Biochemist: The target is the Tudor domain of human TDRD12, a putative ATP-dependent RNA helicase. The site spans several strands and their neighboring loops and helices, and the binder is an antibody Fv, numbered sequentially along each chain.

Target: IVDKHMDLYATLNAEMNEYFKDSNKTTVEKVEKFGLYGLAEKTLFHRVQVLEVNQKEDAWALDDILVEFIDEGRTGLVTRDQLLHLPEHFHTLPPQAVEF

Starting Fv: VH: EVQLVESGGGLVQPGGSLRLSCAASGFTFRKHVMNWVRQAPGKGLEWVGEIDRFIILATTHYAESVKGRFTISRDDSKNSLYLQMNSLKTEDTAVYYCAREYRVRGGGGPTRYYLDPWGQGTTVTVSS VL: DIVMTQTPLSLSVTPGQPASISCKSSQSLVNFAGDIFLNWVLQKPGQSPQRLIYENSNRHSGVPDRFSGSGSGTDFTLKISRVEAEDVGVYYCMQLGLLVTFGQGTKLEIK

Co-folded model of the target and the binder:
């Protein structure tokens, strides 16, 4: 089960890399709680679900956004400029995080 | 003046424990991924682990050589990074550095990442 | 884990002569946007590591222009066009595209 999910995870990442490598990156202007988005992080792309939007931390950190990385099973803080519009066909694959 | 200062190194016997601290100043600590890097005597640099920036539960990652024995934590209210080292082995003898992962967003350009600053290091010696 | 392999591990160079250090990664360090996650770090004798080159070819502030980085994908090179006495130390390539990994280091000495 874990090995099969790792294969699907690798396939998902490759497909997201192919989709986003050209001009298919559309930044998100309005972030919705529980919305599903793409996220670029260094050499990887992720699917994330927004958990909280903190708009008033301080003047220069106004878009600290708490997300769940649904395929990795972790949470993290990101900025709005890291979030990308995620086309519907990427929504259909279930979360790849392994539960035991 | 961006600074990182490690402390807490010393002499410890195999199987013992030690806790290192890294005090940060001159930047917004909570917004940065932090790293521990070590260097055994006469050897090269070896990454030990990292801790992400979180409000609730910070994600950590570790080198295989220390996984299960070392724990990285942070206290953003004190601008401090910690390394708890348990079940120490002689091969853990090293100078331990903390380093900040810095992310620079250029205007319209790519995001650039590097480790800066590095602390001066604190020495851990594990011997009988 | 991305493995970083440096060659040579040691250089002995006459002042004024060039030096070249190779670094190979086990995986590409370039993402979809062309970002390159390869850094060079210098550790001078008795000192902490210090930044030298970021994103393959960009010198940090205060780094002389005799230092240049080049390469792509998995093959990277650091060049020093005219080595000076102050350049002695150990040079590390470092990737931070997927966690962090260092090369073995290249010790540069003056003849």
């Amino acid at each position: 089960i874990v090995d099969k999910h790792m294969d699907l995870y690798a396939t998902l990442n490759a497909e997201m890399n192919e989709y986003f490598k050209d001009s298919n990156k559309t930044t998100v202007e309005k972030v919705e709680k529980f919305g599903l988005y793409g996220l670029a992080e260094k050499t990887l792309f992720h699917r994330v679900q927004v958990l909280e939007v903190n708009q008033k931390e301080d003047a220069w950190a106004l878009d600290d956004i708490l997300v769940e990385f649904i395929d990795e099973g972790r949470t993290g803080l990101v900025t709005r400029d890291q979030l990308l519009h995620l086309p519907e066909h990427f929504h259909t694959l279930p979360p790849q995080a392994v539960e035991f | 003046e961006v600074q990182l200062v490690e402390s807490g190194g010393g002499l410890v016997q195999p199987g013992g424990s030690l806790r290192l601290s890294c005090a940060a100043s001159g930047f917004t600590f909570r917004k940065h991924v932090m790293n521990w890097v070590r260097q055994a005597p006469g050897k090269g640099l070896e990454w030990v682990g990292e801790i992400d920036r979180f409000i609730i539960l910070a994600t950590t990652h570790y080198a295989e050589s220390v996984k299960g024995r070392f724990t990285i934590s942070r206290d953003d209210s004190k601008n401090s990074l910690y390394l708890q080292m348990n079940s120490l082995k002689t091969e853990d003898t090293a100078v331990y550095y903390c380093a900040r992962e810095y992310r620079v967003r250029g205007g319209g350009g790519p995001t650039r990442y590097y480790l800066d600053p590095w602390g001066q290091g604190t020495t851990v010696t594990v011997s009988s | 884990d991305i493995v970083m392999t440096q060659t040579p591990l040691s250089l002995s160079v006459t002042p004024g002569q060039p030096a070249s250090i190779s670094c190979k990664s086990s995986q590409s360090l370039v993402n979809f946007a062309g970002d390159i996650f390869l850094n060079w770090v210098l550790q001078k004798p008795g000192q902490s590591p210090q930044r030298l080159i970021y994103e393959n070819s960009n010198r940090h502030s205060g780094v002389p222009d005799r230092f240049s980085g080049s390469g792509s994908g998995t093959d990277f090179t650091l060049k020093i066009s005219r080595v000076e006495a102050e350049d002695v130390g150990v040079y590390y390539c470092m990737q931070l595209g997927l966690l962090v990994t260092f090369g073995q280091g290249t010790k540069l000495e003056i003849k």

Structural biologist: Every structure and binding outcome here is computed, not measured. The starting Fv, our first incumbent, has no reliable pose on the target.

Biochemist: What do heavy-chain E101I and light-chain F37Y and G97N do?

Structural biologist: Their predicted effect is negative. Neither design docks convincingly, so contacts cannot explain it.

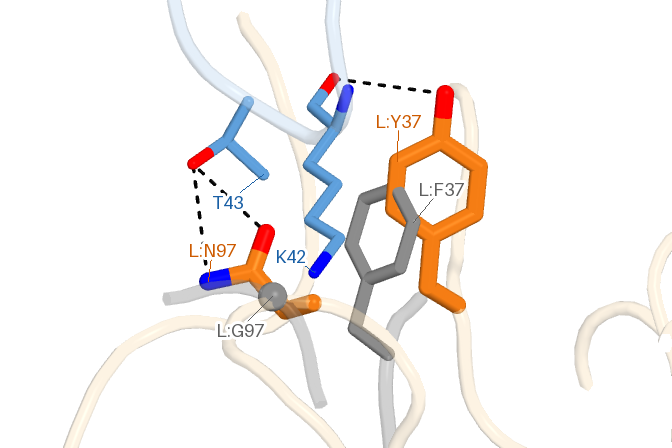
Light-chain F37Y and G97N near target K42 and T43, with old side chains gray, new ones orange and target residues blue. Dashes in these pictures mark polar contacts in a single prediction; only those that persist from model to model count as bonds in the text.

Biochemist: And heavy-chain R30S?

Structural biologist: Predicted binding is about the same. Removing this CDR-H1 charge leaves the pose unresolved, and the arginine stays.

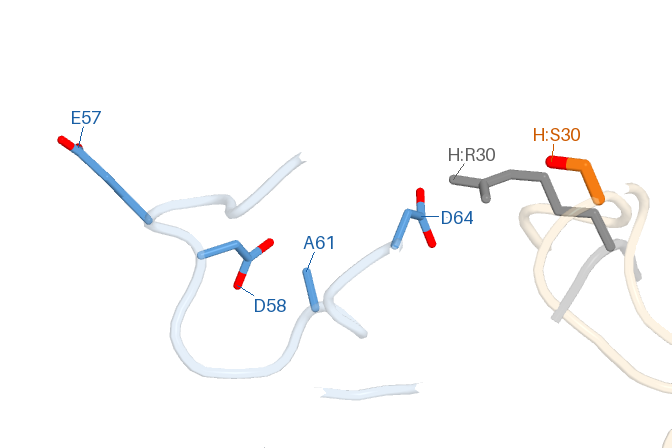
Heavy-chain R30S with target E57, D58, A61 and D64.

Biochemist: What about heavy-chain K31V with light-chain N31E and F32I?

Structural biologist: That variant is computed to be unfavorable. It makes the loops more negative and removes an aromatic ring, but there is no dependable pose to interpret.

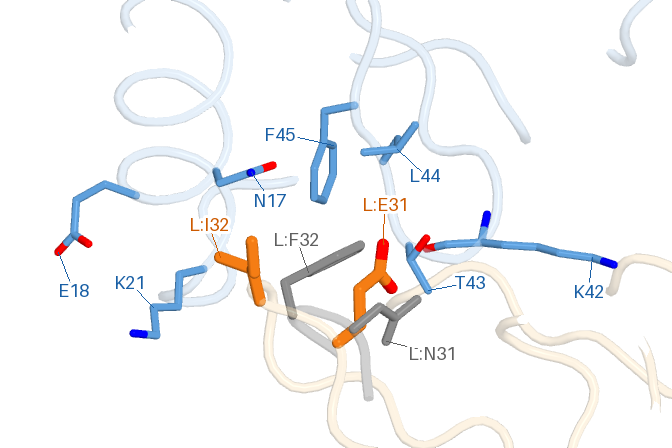
Light-chain F32I and N31E with target N17, K42, T43 and F45.

Biochemist: Heavy-chain R103Q alone?

Structural biologist: It is expected to reduce affinity. The charge or reach of this CDR-H3 arginine may matter, though its partners are uncertain here.

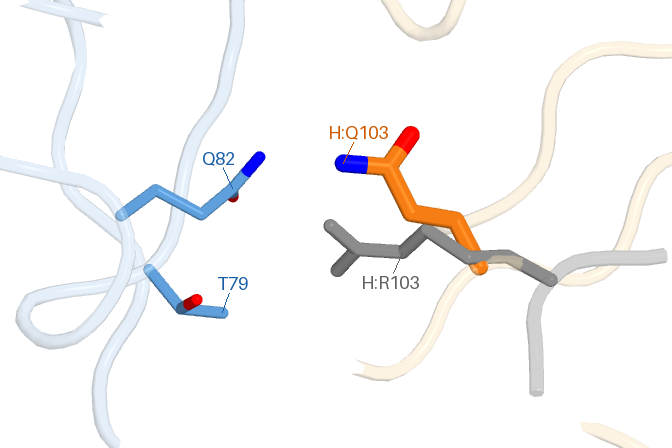
Heavy-chain R103Q with target T79 and Q82.

Biochemist: How about heavy-chain K31R and T111F with light-chain A33L?

Structural biologist: This is predicted to boost binding and becomes the incumbent. A credible pose appears, with heavy-chain R31 forming a salt bridge to target D64, despite the like charge of target K56 nearby. Heavy-chain F111 in CDR-H3 lies against target D81 and Q82, and light-chain L33 against target K25. The larger side chains plausibly add packing surface, but none can be credited individually.

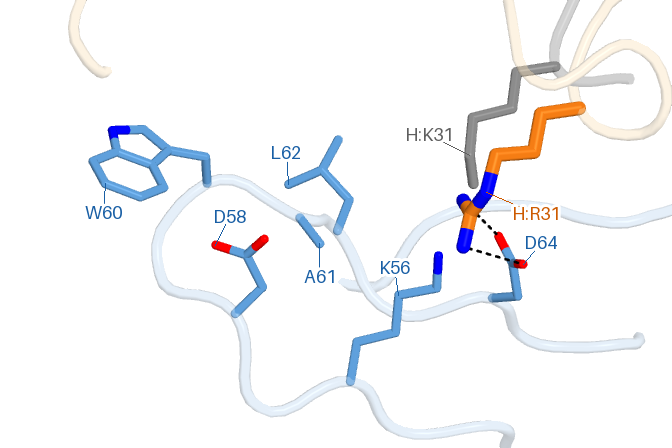
Heavy-chain K31R with target K56, W60 and D64.

Biochemist: From there, heavy-chain R31L, L57A and F111S?

Structural biologist: The predicted effect is negative, and the pose becomes uncertain. Leucine cannot keep the salt bridge to target D64, and serine offers little surface to target D81 and Q82. Heavy-chain L57 has no stable contact to lose.

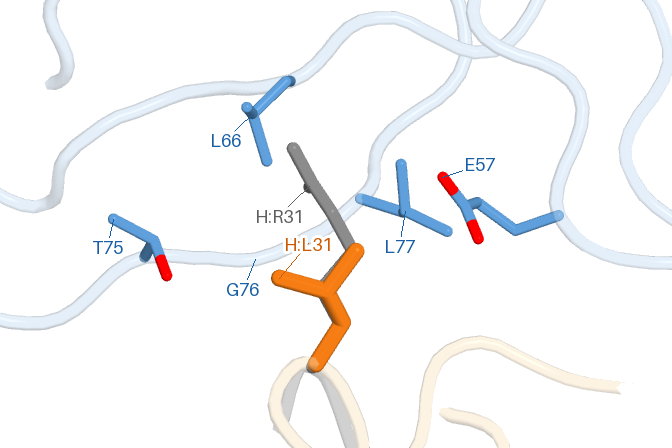
Heavy-chain R31L with target E57, L66 and L77, the old binder overlaid on the new pose.

Biochemist: Heavy-chain R53G and L57P with light-chain G97A?

Structural biologist: Together they are predicted to diminish binding, with no clear pose. In the incumbent, heavy-chain R53 rests on target L77 and hydrogen-bonds to its backbone, while the light-chain G97 backbone bonds to target T43. Losing the arginine's contacts or altering loop flexibility could be responsible.

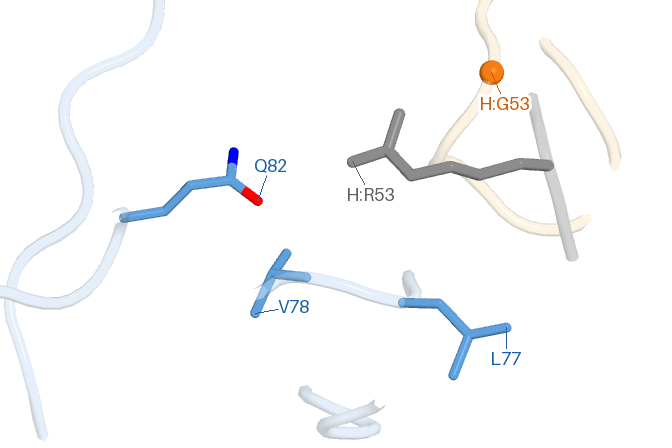
Heavy-chain R53G with target L77, V78 and Q82.

Biochemist: What does light-chain L96W do?

Structural biologist: It is computed to be unfavorable. The backbone of this CDR-L3 leucine hydrogen-bonds to target K42, and the variant cannot be placed reliably. Tryptophan may be too bulky to preserve that geometry.

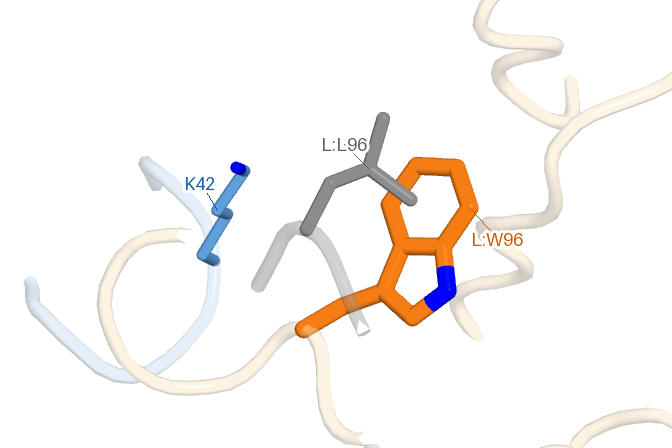
Light-chain L96W with target K42.

Biochemist: And light-chain N31D?

Structural biologist: That is expected to reduce affinity, and the pose is no longer trustworthy. The asparagine hydrogen-bonds to the backbone of target K42. Aspartate is similar in shape but lacks the amide's hydrogen-bond donor, which suggests that this spot needs a donor more than a negative charge near the lysine.

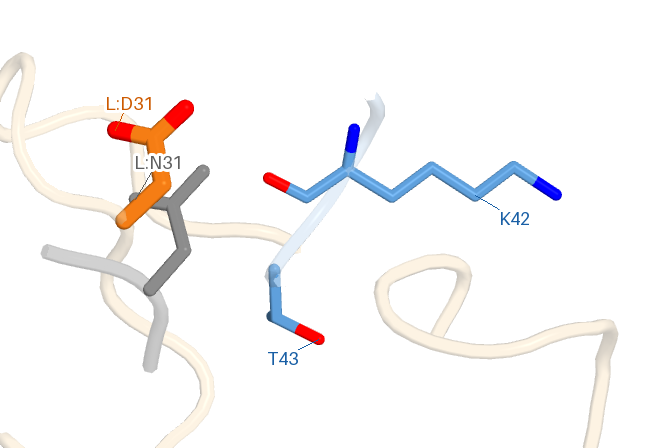
Light-chain N31D with target K42 and T43.

Biochemist: Heavy-chain F54W and F111T with light-chain N31E?

Structural biologist: The predicted effect is negative, without a settled pose. Heavy-chain F54 only grazes target T75 and L77, so enlarging it is hard to judge. The other substitutions remove the ring against target D81 and Q82 and again put an acid in place of the amide bonded to target K42.

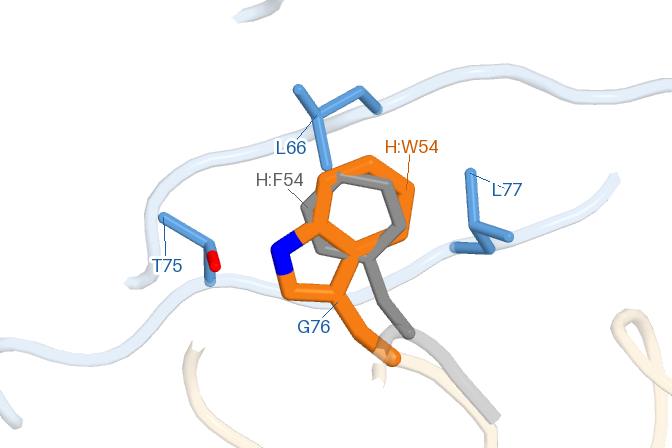
Heavy-chain F54W with target L66, T75, G76 and L77.

Biochemist: What about heavy-chain R53I, L57Q and R103L?

Structural biologist: This variant is predicted to diminish binding, and its placement is unclear. In the incumbent, heavy-chain R103 hydrogen-bonds to target T79 and Q82, and heavy-chain R53 to the backbone of target L77. Aliphatic side chains can make none of those bonds.

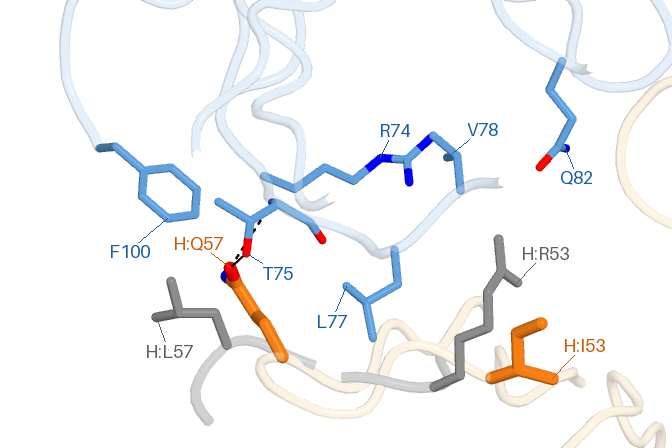
Heavy-chain R53I and L57Q with target R74, T75, L77 and Q82.

Biochemist: Heavy-chain F111T with light-chain L96N and G97A?

Structural biologist: The combination is computed to be unfavorable and docks ambiguously. It removes the ring on target D81 and Q82 while altering the CDR-L3 residues whose backbone holds target K42 and T43. Their effects cannot be separated.

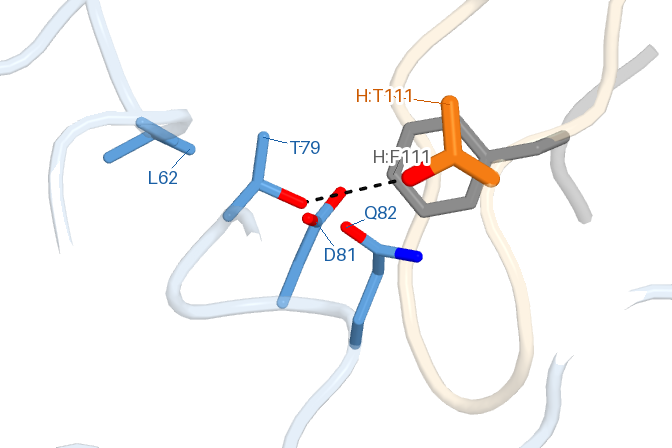
Heavy-chain F111T with target L62, T79, D81 and Q82.

Biochemist: Heavy-chain I55F and L57P with light-chain G97A?

Structural biologist: This is expected to enhance affinity, and it replaces the incumbent. Heavy-chain F55 in CDR-H2 packs against target F69 and R74, both suitable partners for an aromatic ring, where isoleucine has no lasting contact. The proline has no steady partner, and light-chain A97 only brushes target K42 and T43, losing the glycine's hydrogen bonds.

The pose also shifts. Heavy-chain R53 leaves target L77 for a salt bridge with target E41 and a hydrogen bond to target Q82, while heavy-chain D52 moves away from that glutamate's like charge. The new ring is a plausible contributor, but it is not tested alone.

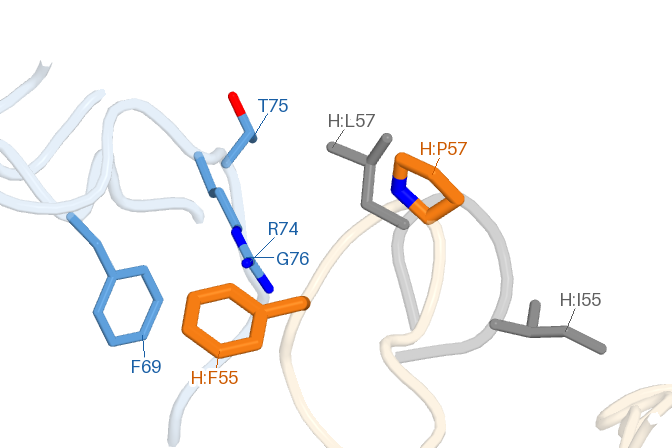
Heavy-chain I55F and L57P with target F69, R74, T75 and G76, the old binder overlaid on the new pose.

Biochemist: On that background, heavy-chain R53P and F54L with light-chain L96N?

Structural biologist: The predicted effect is positive, so all three are carried forward. Proline gives up the arginine's bonds to target E41 and Q82. Heavy-chain L54 still packs against target E41 and F69 but lacks the phenylalanine's backbone bond to target L77, and light-chain N96 keeps the backbone bond to target K42.

Elsewhere, heavy-chain F55 gains contact with target E72, and heavy-chain E101 is no longer close to target E41. Less repulsion or a stiffer CDR-H2 might outweigh the lost bonds, though the contacts do not settle it.

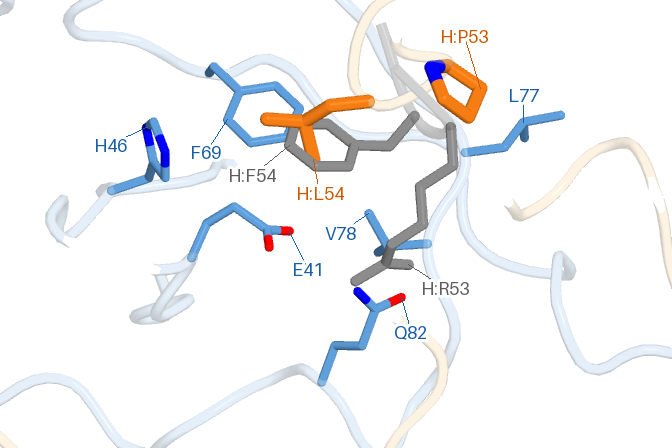
Heavy-chain F54L and R53P with target E41, F69, L77 and Q82.

Biochemist: Heavy-chain R30S, R105K and G108Y?

Structural biologist: Computed binding hardly changes, and the incumbent stays. Lysine packs against target L62 and D81, serine loses a faint contact with target W60, and tyrosine, like glycine, merely skims target K25. Heavy-chain R31 gains bonds to the target backbone while heavy-chain R103 loses a salt bridge to target E41, so the changes may cancel.

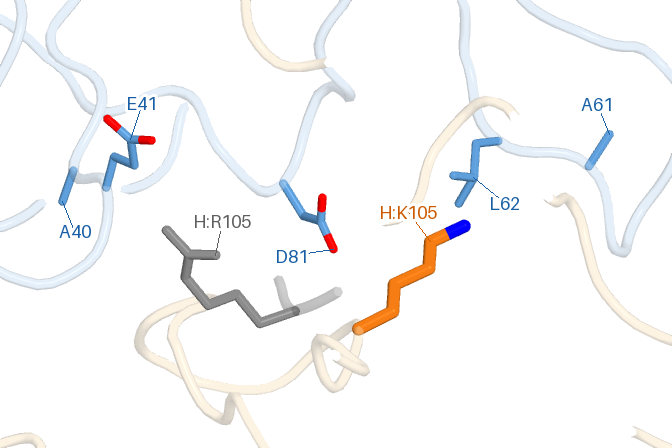
Heavy-chain R105K with target E41, L62 and D81.

Biochemist: Heavy-chain I56L and P57S with light-chain F32K?

Structural biologist: That is predicted to diminish binding sharply, leaving no reliable pose. In the incumbent, heavy-chain I56 pairs backbone to backbone with target T75 and packs along target T75 to L77, while the heavy-chain P57 backbone bonds to target R74. Light-chain F32 lies against target N17 and F45. Replacing a beta-branched residue and a proline may loosen the pairing, and lysine probably replaces the ring poorly.

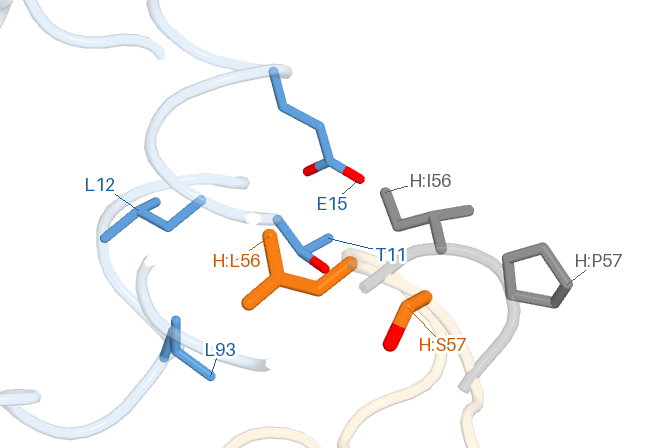
Heavy-chain I56L and P57S with target T11, L12, E15 and L93, the old binder overlaid on the new pose.

Biochemist: What about heavy-chain V33T, A58P and G108Y?

Structural biologist: The predicted effect is neutral, so they are not kept. Heavy-chain positions 33 and 58 have no stable target contact before or after. The tyrosine reaches target S23, but heavy-chain I56 loses its packing on target L77, and light-chain F32 leaves target N17.

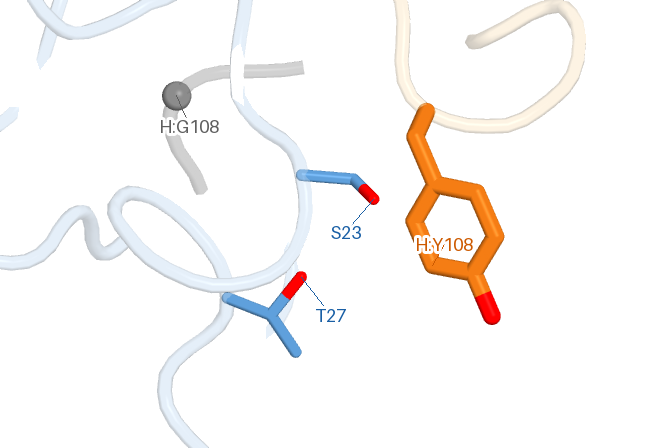
Heavy-chain G108Y with target S23 and T27, the old binder overlaid on the new pose.

Biochemist: And heavy-chain R112A?

Structural biologist: It is expected to enhance affinity slightly and becomes the incumbent. Neither side chain steadily touches the target, so the effect is probably indirect. Heavy-chain R103 switches its salt bridge from target E41 to target D81, hydrogen-bonds to target T79 and packs against target Q82. Trimming the arginine may let CDR-H3 settle differently.

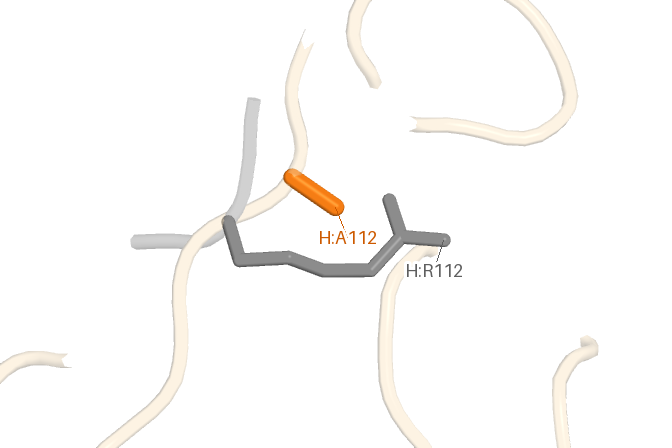
Heavy-chain R112A, with no target residue close enough to draw.

Biochemist: Heavy-chain F55L, P110G and F111P?

Structural biologist: Predicted binding is essentially unchanged, and the incumbent stands. Leucine keeps contact with target R74 but loses target F69 and E72, proline keeps target Q82 but loses target D81, and heavy-chain position 110 still has no steady partner. The pose shifts, giving heavy-chain L54 a backbone bond to target L77 and heavy-chain R103 a salt bridge to target D63. These may compensate for the missing rings.

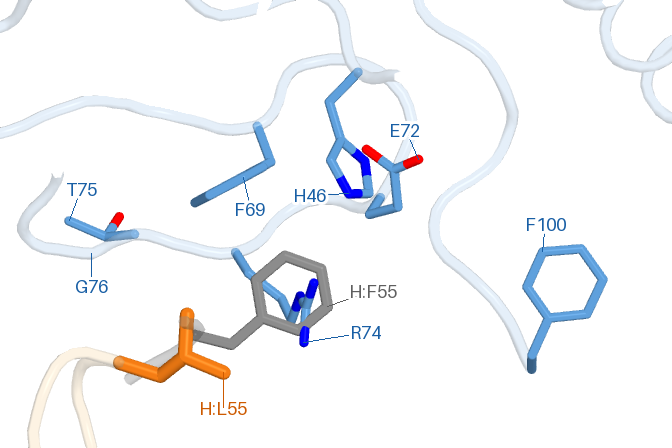
Heavy-chain F55L with target F69, E72 and R74.

Biochemist: Which design is best overall?

Structural biologist: The incumbent carrying heavy-chain K31R, R53P, F54L, I55F, L57P, T111F and R112A, with light-chain A33L, L96N and G97A. It is predicted to bind far better than the start, with moderate confidence in the modelled interface.

Final Fv: VH: EVQLVESGGGLVQPGGSLRLSCAASGFTFRRHVMNWVRQAPGKGLEWVGEIDPLFIPATTHYAESVKGRFTISRDDSKNSLYLQMNSLKTEDTAVYYCAREYRVRGGGGPFAYYLDPWGQGTTVTVSS VL: DIVMTQTPLSLSVTPGQPASISCKSSQSLVNFLGDIFLNWVLQKPGQSPQRLIYENSNRHSGVPDRFSGSGSGTDFTLKISRVEAEDVGVYYCMQNALLVTFGQGTKLEIK

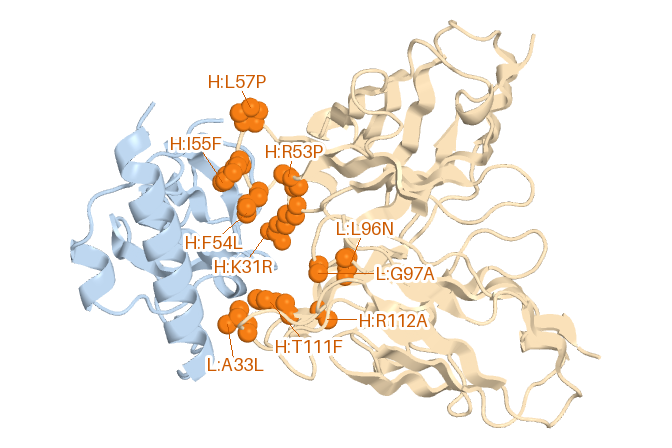
The final complex, with the target pale blue, the binder pale orange and side chains that differ from the start as orange spheres.

Biochemist: So what does this target want from a binder?

Structural biologist: The predictions favor a nonpolar, probably rather rigid CDR-H2. Heavy-chain I56 and P57 make backbone bonds along the target strand from R74 to L77, while heavy-chain L54 and F55 cover target F69 and its neighbors.

They also favor arginines facing acids, with heavy-chain R30 and R31 at target D64 and heavy-chain R103 at target D81, although heavy-chain R30 appears replaceable. Target K42 is held by a salt bridge from heavy-chain E101, the rings of heavy-chain Y113 and light-chain F37, and hydrogen bonds from light-chain N31 and the light-chain N96 backbone. Light-chain F32 adds packing on target N17, and heavy-chain F111 on target D81 and Q82. Heavy-chain positions 55 and 111 seem to need packing surface but not strictly a ring.

The single substitutions argue against an acid at light-chain 31, tryptophan at light-chain 96 and glutamine at heavy-chain 103. Less certainly, the combined variants warn against small polar residues at heavy-chain 111 and against disturbing heavy-chain I56 and P57 together with light-chain F32.